Our starting design is a 68-residue minibinder aimed at YtcD, a putative bacterial HTH-type transcriptional regulator.

Target sequence: MRPSREMEGYPHAEVYECLTDILKCKWTLEILDAISRGICRPGQLGRALPGLTPKVLQERVRKLERYGILQRIAYPTIPPHVEYRFTPRGERLAELLQTIRQFAEQWDKQNADSGTDHL

Starting binder: DDDDDDEFELDEDDEGLSPEERRYRRMKRIMRRILRFYKKRGIISDKQFDKILEQMMKKFEKYLLEEQ

In silico complex, binder last:
């Protein structure tokens, strides 16, 4: 039958709804983090993320595609293969993930674990 | 869909807040969820958590304001 129309007219201003909904699902951050690091084929993802089944991967990526975060690219190669890539909208999320890693690295270089602020 | 719900839950205590304050609180909850993921993997430490959260909220404040 017809697919859901949730994505029709989906504005950028609803980014919080999108993020909240996708982050409810197990594996979503693991998949996004792996793709941001260049692990972008279904077989590669399965090997990098033990316990992730092909069925669950497909379900998570379909949801991410519906929200416009990822796109699926099927290459007509021999043998054929599929890659998942961030869309322009999804690159905002990829940048956010990368920035967390950058702040962690910079903080360690400037501050040893011996501060007056106990945290 | 197996066991795919985390304990990620929206805070519904938003009475009396402006739309901007609600969006800020929602983004902060989302950011905390993401930072916990990285903490669990050892990429950020407990000591770094609050500082990185502050820096991330400041960096992405413009996106929040421009998306209304």
């Amino acid at each position: 039958m017809r697919p859901s129309r949730e994505m029709e007219g989906y504005p950028h201003a609803e980014v919080y709804e999108c993020l909240t909904d996708i982050l409810k699902c197990k594996w979503t951050l693991e998949i996004l983090d792996a793709i941001s690091r260049g692990i972008c084929r279904p077989g590669q993802l399965g090997r990098a993320l033990p316990g992730l089944t092909p069925k669950v991967l497909q379900e998570r990526v379909r949801k991410l595609e519906r929200y416009g975060i990822l796109q699926r690219i099927a290459y007509p190669t021999i043998p054929p293969h599929v890659e998942y890539r961030f869309t322009p909208r999804g690159e905002r999320l990829a940048e956010l993930l990368q920035t967390i890693r950058q702040f962690a690295e910079q903080w360690d270089k400037q501050n040893a674990d011996s501060g007056t602020d106990h945290l | 869909d197996d066991d795919d719900d985390d304990e990620f839950e929206l805070d519904e205590d938003d009475e009396g807040l402006s739309p901007e304050e609600r969006r800020y609180r929602r983004m902060k909850r989302i950011m905390r969820r993401i930072l916990r993921f990285y903490k669990k993997r050892g990429i950020i430490s407990d000591k770094q958590f609050d500082k990185i959260l502050e820096q991330m909220m400041k960096k992405f404040e413009k996106y929040l304001l421009e998306e209304q």

The binder lays two helices across a largely helical surface. From the first, Ile30, Met31, Ile34 and Leu35 cover a hydrophobic patch that includes target Leu19, Leu23, Leu96 and Ile100, while Tyr38 hydrogen bonds to target Asp33. The second runs along target Trp107, Phe103 and Leu96, ending near Arg92. All the structures here are models, so every effect on binding is a prediction rather than a measurement.

## Trial 1: Leu65 to Ala

If we mutate Leu65 to Ala, predicted binding goes down. Neither side chain, near the end of the second helix, holds a steady contact with the target. Elsewhere, binder Met56 loses target Phe103 while other contacts form, and nothing clearly explains the drop. We keep the starting design as the current lead.

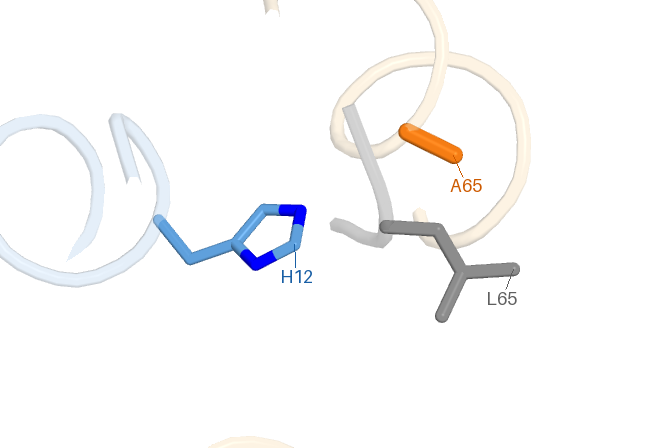
Leu65 to Ala near target His12, with the old side chain in gray, the new one in orange and target residues in blue. These views use one predicted model apiece and draw its polar contacts as dashes; the discussion ignores those that don't recur across predictions.

## Trial 2: Ile43 to Lys

With Ile43 to Lys, we see much looser binding in the model. Ile43, in the loop between the helices, rests against target Arg101. Lysine gives up that contact, the pose shifts, and binder Leu35 and Tyr38 lose hydrophobic partners. Placing a positive charge near an arginine is a plausible cause.

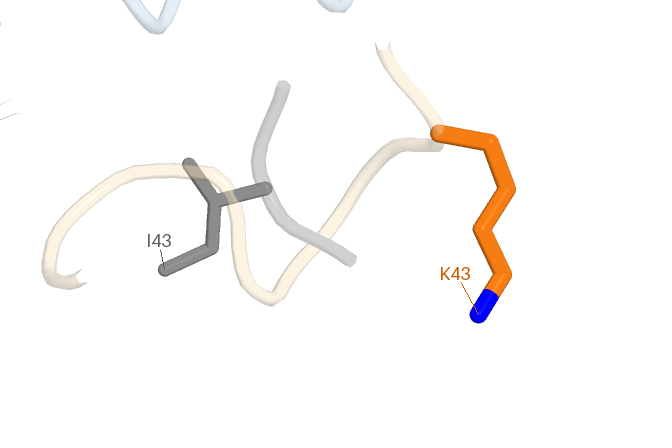
Ile43 to Lys, with no target residue close enough to be drawn.

## Trial 3: Tyr38 to Gln and Gln48 to Met

For Tyr38 to Gln with Gln48 to Met, the prediction is greatly weakened binding. In the current lead, Tyr38 lies against target Leu97 and Ile100 and hydrogen bonds to Asp33, while Gln48 hydrogen bonds to target Asp108 and the Ala104 backbone. The variant has no reliable pose, so we cannot read its contacts or divide the blame.

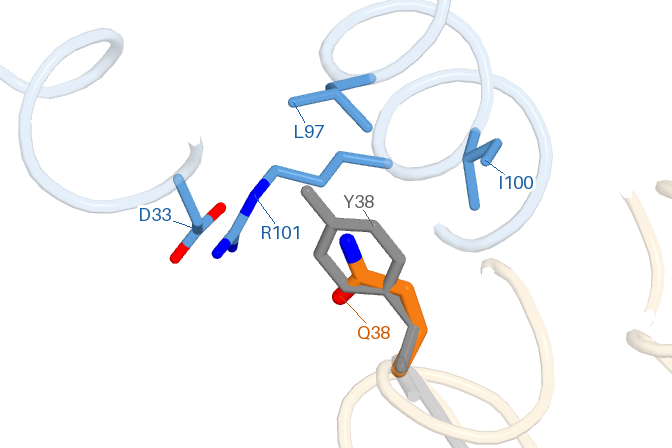
Tyr38 to Gln, laid onto the earlier pose, with target Asp33, Leu97, Ile100 and Arg101.

## Trial 4: Leu64 to Val

Leu64 to Val likely disfavors complex formation. In the second helix, valine reaches target Tyr16 where leucine had no steady partner, but binder Ile30 loses its hold on that same ring. The exchange may be a poor one, and we leave the mutation behind.

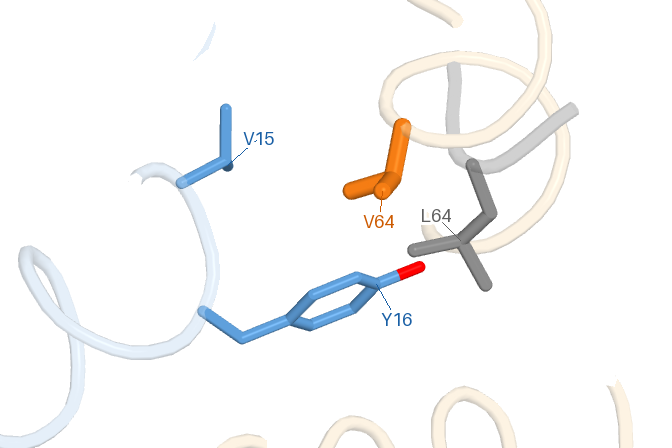
Leu64 to Val beside target Val15 and Tyr16.

## Trial 5: Lys47 to Arg

The Lys47 to Arg variant looks, in the model, neither better nor worse than the current lead. Lysine, early in the second helix, touches the target's terminal Leu119, and arginine finds no lasting partner. That contact seems dispensable, as does the salt bridge from binder Arg26 to target Glu17, which also disappears.

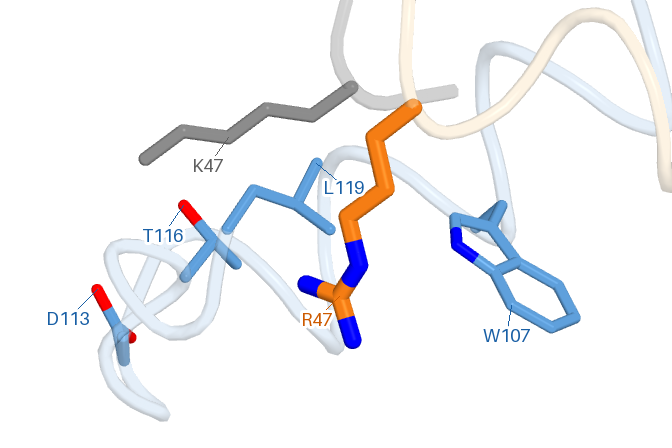
Lys47 to Arg with target Trp107, Asp113, Thr116 and Leu119.

## Trial 6: Arg23 to Phe and Lys47 to Trp

Make Arg23 to Phe together with Lys47 to Trp, and computed binding falls. Position 23, in the first helix, trades target Tyr16 for His12, while position 47 trades Leu119 for Trp107 and Asn111. The pose shifts, and binder Lys59 and Phe60 lose target Thr99 and Leu96. The new rings may gain peripheral contacts at the center's expense, though we cannot separate their effects.

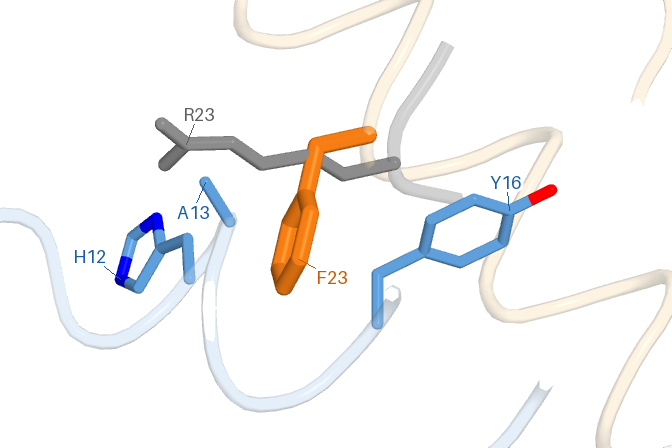
Arg23 to Phe with target His12, Ala13 and Tyr16.

## Trial 7: Met56 to Leu

If we introduce Met56 to Leu, predicted binding holds steady. Met56 extends from the second helix to target Leu96, Thr99, Ile100 and Phe103. Leucine keeps all but Leu96, which suggests it fills this hydrophobic site well enough. With no gain, methionine stays.

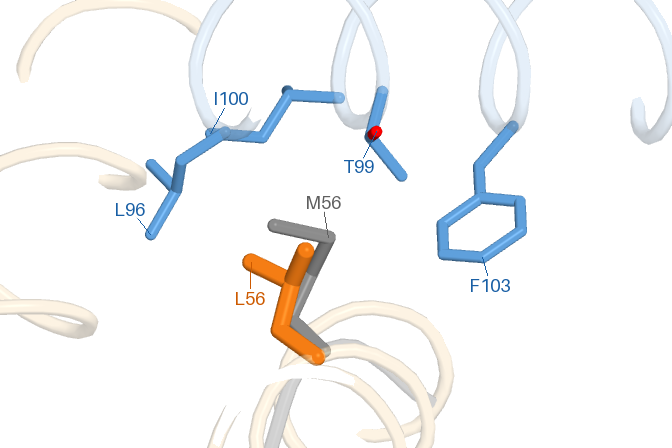
Met56 to Leu among target Leu96, Thr99, Ile100 and Phe103.

## Trial 8: Glu67 to Asp

For Glu67 to Asp, the computed result is essentially unchanged binding. Glutamate, at the end of the second helix, touches target His12 and forms a salt bridge with Arg92. The shorter aspartate keeps neither, so this charge pair apparently contributes little.

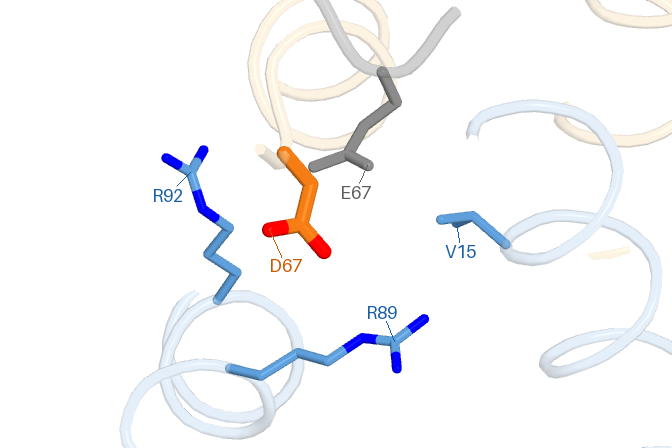
Glu67 to Asp near target Val15, Arg89 and Arg92.

## Trial 9: Gln48 to Ser

Gln48 to Ser likely leaves complex formation unaffected. Serine preserves the hydrogen bond to target Asp108 but lets go of Ala104 and Trp107, and the pose shifts. A small polar residue seems sufficient here. That casts suspicion on Tyr38 to Gln in trial 3, although methionine at 48 remains untested alone.

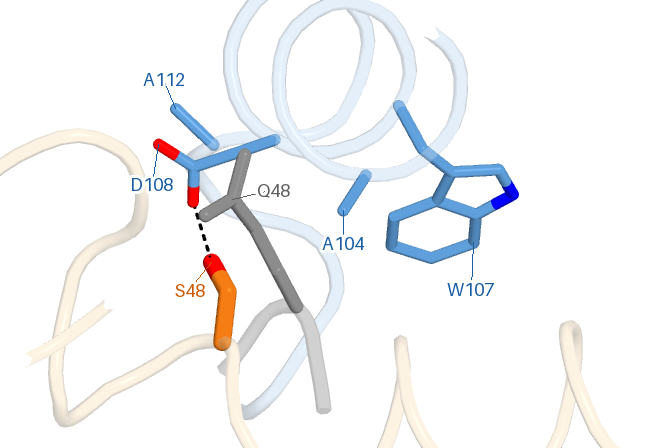
Gln48 to Ser with target Ala104, Trp107 and Asp108.

## Trial 10: Asp4 to Gln and Lys47 to Arg

The variant carrying Asp4 to Gln and Lys47 to Arg is predicted to bind about as well as the current lead. Position 4, in the opening loop, goes from no stable contact to grazing target Lys24. Arg47 gives up Leu119 and only brushes Trp107 and Asn111. Such light contacts probably add little, and the starting design remains our reference.

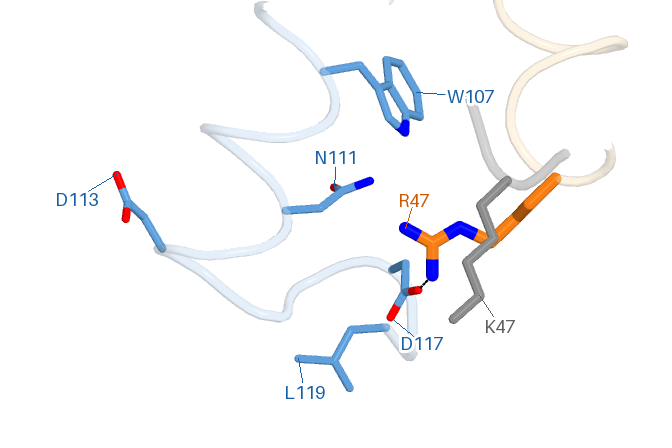
Lys47 to Arg with target Trp107, Asn111 and Leu119.

## Trial 11: Glu67 to Met

If we mutate Glu67 to Met, predicted binding goes up. In place of the His12 contact and the Arg92 salt bridge, methionine nestles among target Val15, Arg89, Arg92 and Leu93, and its backbone hydrogen bonds to Arg89. The pose shifts, bringing binder Phe60 to target Leu19 and binder Tyr63 to target Glu95 and Leu96.

Arginine has a hydrocarbon stem as well as a charged tip, so this site can offer more nonpolar surface than its charges suggest. That would explain why methionine helps where the two acids are interchangeable. This variant becomes the current lead.

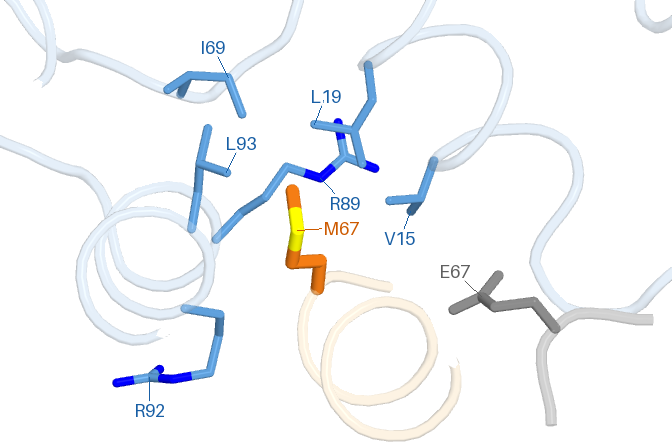
Glu67 to Met among target Val15, Leu19, Arg89, Arg92 and Leu93.

## Trial 12: Phe8 to Trp and Leu64 to Val

With Phe8 to Trp and Leu64 to Val, we see tighter binding in the model. In the opening loop, the larger ring keeps target Thr20 and Lys24 and adds Leu23. Leu64 touches target His12 and Val15 in the current lead, and valine retains both while adding Tyr16.

Valine was unfavorable in trial 4, so either the shifted pose suits it better or tryptophan outweighs its cost. We cannot tell which, and we carry both mutations forward.

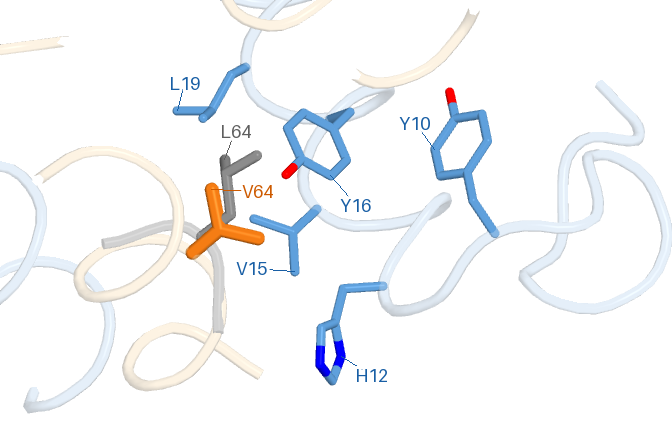
Leu64 to Val with target His12, Val15 and Tyr16.

## Trial 13: Met56 to Ile

For Met56 to Ile, the prediction is sharply weakened binding. Isoleucine retains target Phe103 but loses Leu96, Thr99 and Ile100, and binder Tyr38 loses its hydrogen bond to target Asp33. Leucine was tolerated here, albeit in the starting design, so shape probably matters beyond hydrophobicity. Isoleucine branches next to the backbone and may be unable to reach into the site.

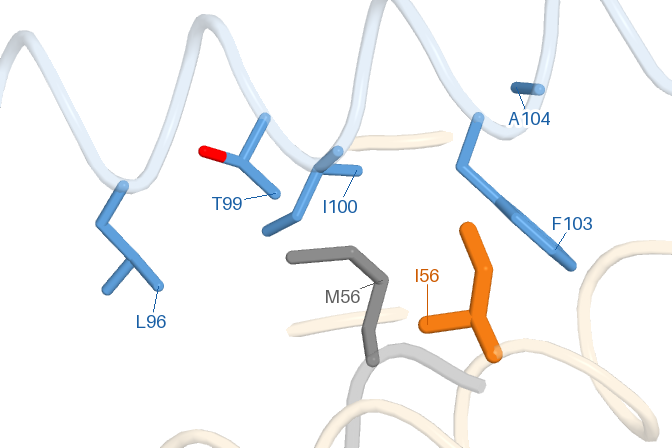
Met56 to Ile with target Leu96, Thr99, Ile100 and Phe103.

## Trial 14: Glu20 to Ala and Gln55 to Phe

Glu20 to Ala with Gln55 to Phe likely disfavors complex formation, and strongly. Position 20, in the first helix, has no regular partner before or after, and position 55, in the second, touches target Phe103 either way. The pose shifts, pulling binder Trp8 from target Thr20 and binder Ile30 from target Tyr16. The mutated residues' own contacts do not explain the loss.

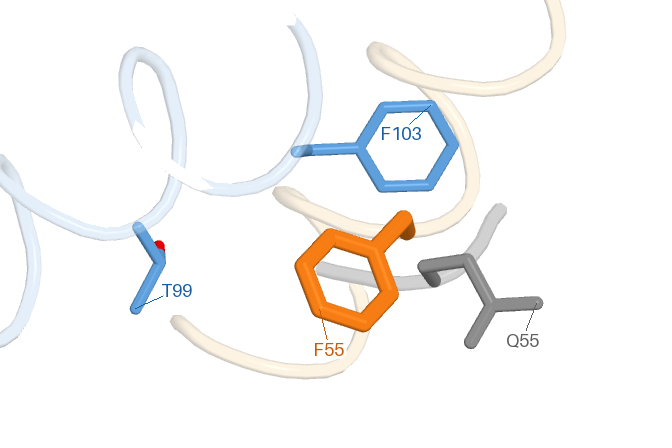
Gln55 to Phe beside target Thr99 and Phe103.

## Trial 15: Arg23 to His and Gln55 to Phe

The variant with Arg23 to His and Gln55 to Phe is modeled as level with the current lead. Histidine keeps target Tyr16 but loses Tyr10. Phe55 again meets target Phe103, while binder Met56 and Lys59 lose it, so the ring may simply displace its neighbors. Phe55 can evidently be tolerated, which hints that Ala20, or that particular pairing, caused the previous drop. We adopt neither mutation.

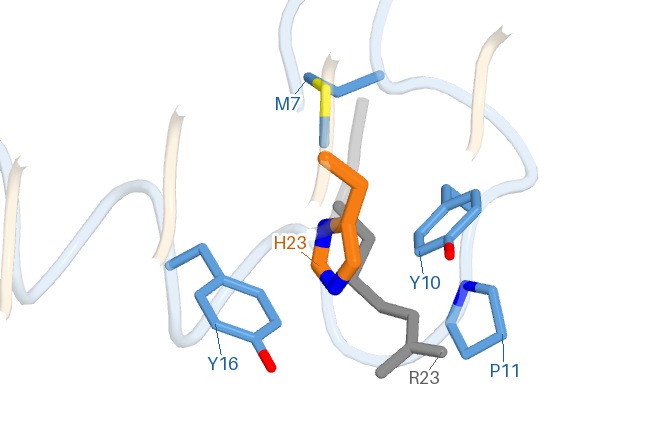
Arg23 to His with target Tyr10 and Tyr16.

## Trial 16: Arg26 to Met

Make Arg26 to Met, and computed binding stays put. Both side chains lean from the first helix onto target Tyr16, and the current lead already lacks the Glu17 salt bridge. A long side chain seems to serve here with or without charge. We keep arginine.

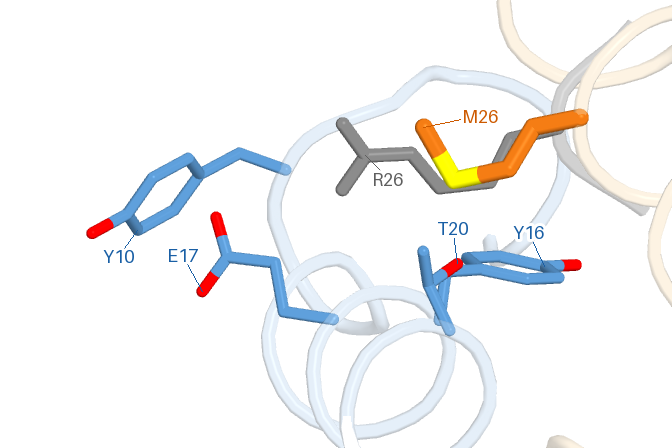
Arg26 to Met with target Tyr10, Tyr16, Glu17 and Thr20.

## What the predictions favor

The best design comes from trial 12 and carries Phe8 to Trp, Leu64 to Val and Glu67 to Met. Its modeled interface is confident, and its predicted binding is far better than at the start.

Final binder: DDDDDDEWELDEDDEGLSPEERRYRRMKRIMRRILRFYKKRGIISDKQFDKILEQMMKKFEKYVLEMQ

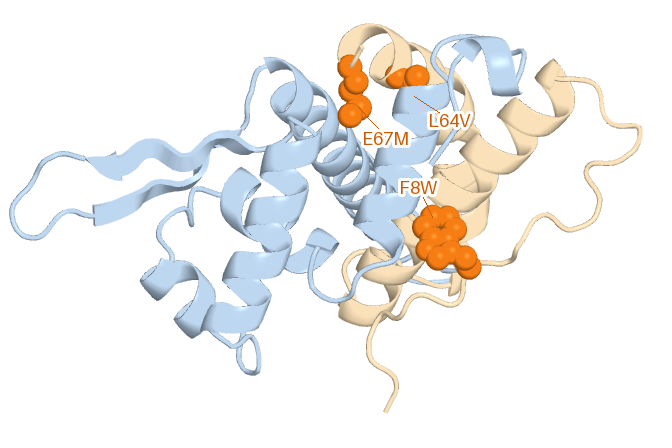
The final complex, with the target in pale blue, the binder in pale orange and side chains that differ from the start as orange spheres.

The predictions favor broad hydrophobic coverage of this target. Binder Ile30, Met31, Ile34, Leu35 and Phe60 cover the central patch, though none was mutated. Position 56 suits methionine, or leucine in the starting design, reaching toward target Ile100 and Phe103. Position 67 prefers methionine to an acid, tucked beside target Val15 and Leu93. Trp8 and Val64 extend the coverage, but are supported only as a pair alongside Met67.

Ile43 is worth keeping against target Arg101, and probably so is Tyr38, whose ring and hydroxyl suit the mixed surface of target Ile100 and Asp33. Position 48 accepts glutamine or serine facing target Asp108, while positions 26 and 47 tolerate the single substitutions tried.

The models argue against lysine at 43, isoleucine at 56, and trimming Leu65 just because it appears idle. They give little reason to chase peripheral salt bridges, or to add aromatic rings that compete with existing contacts.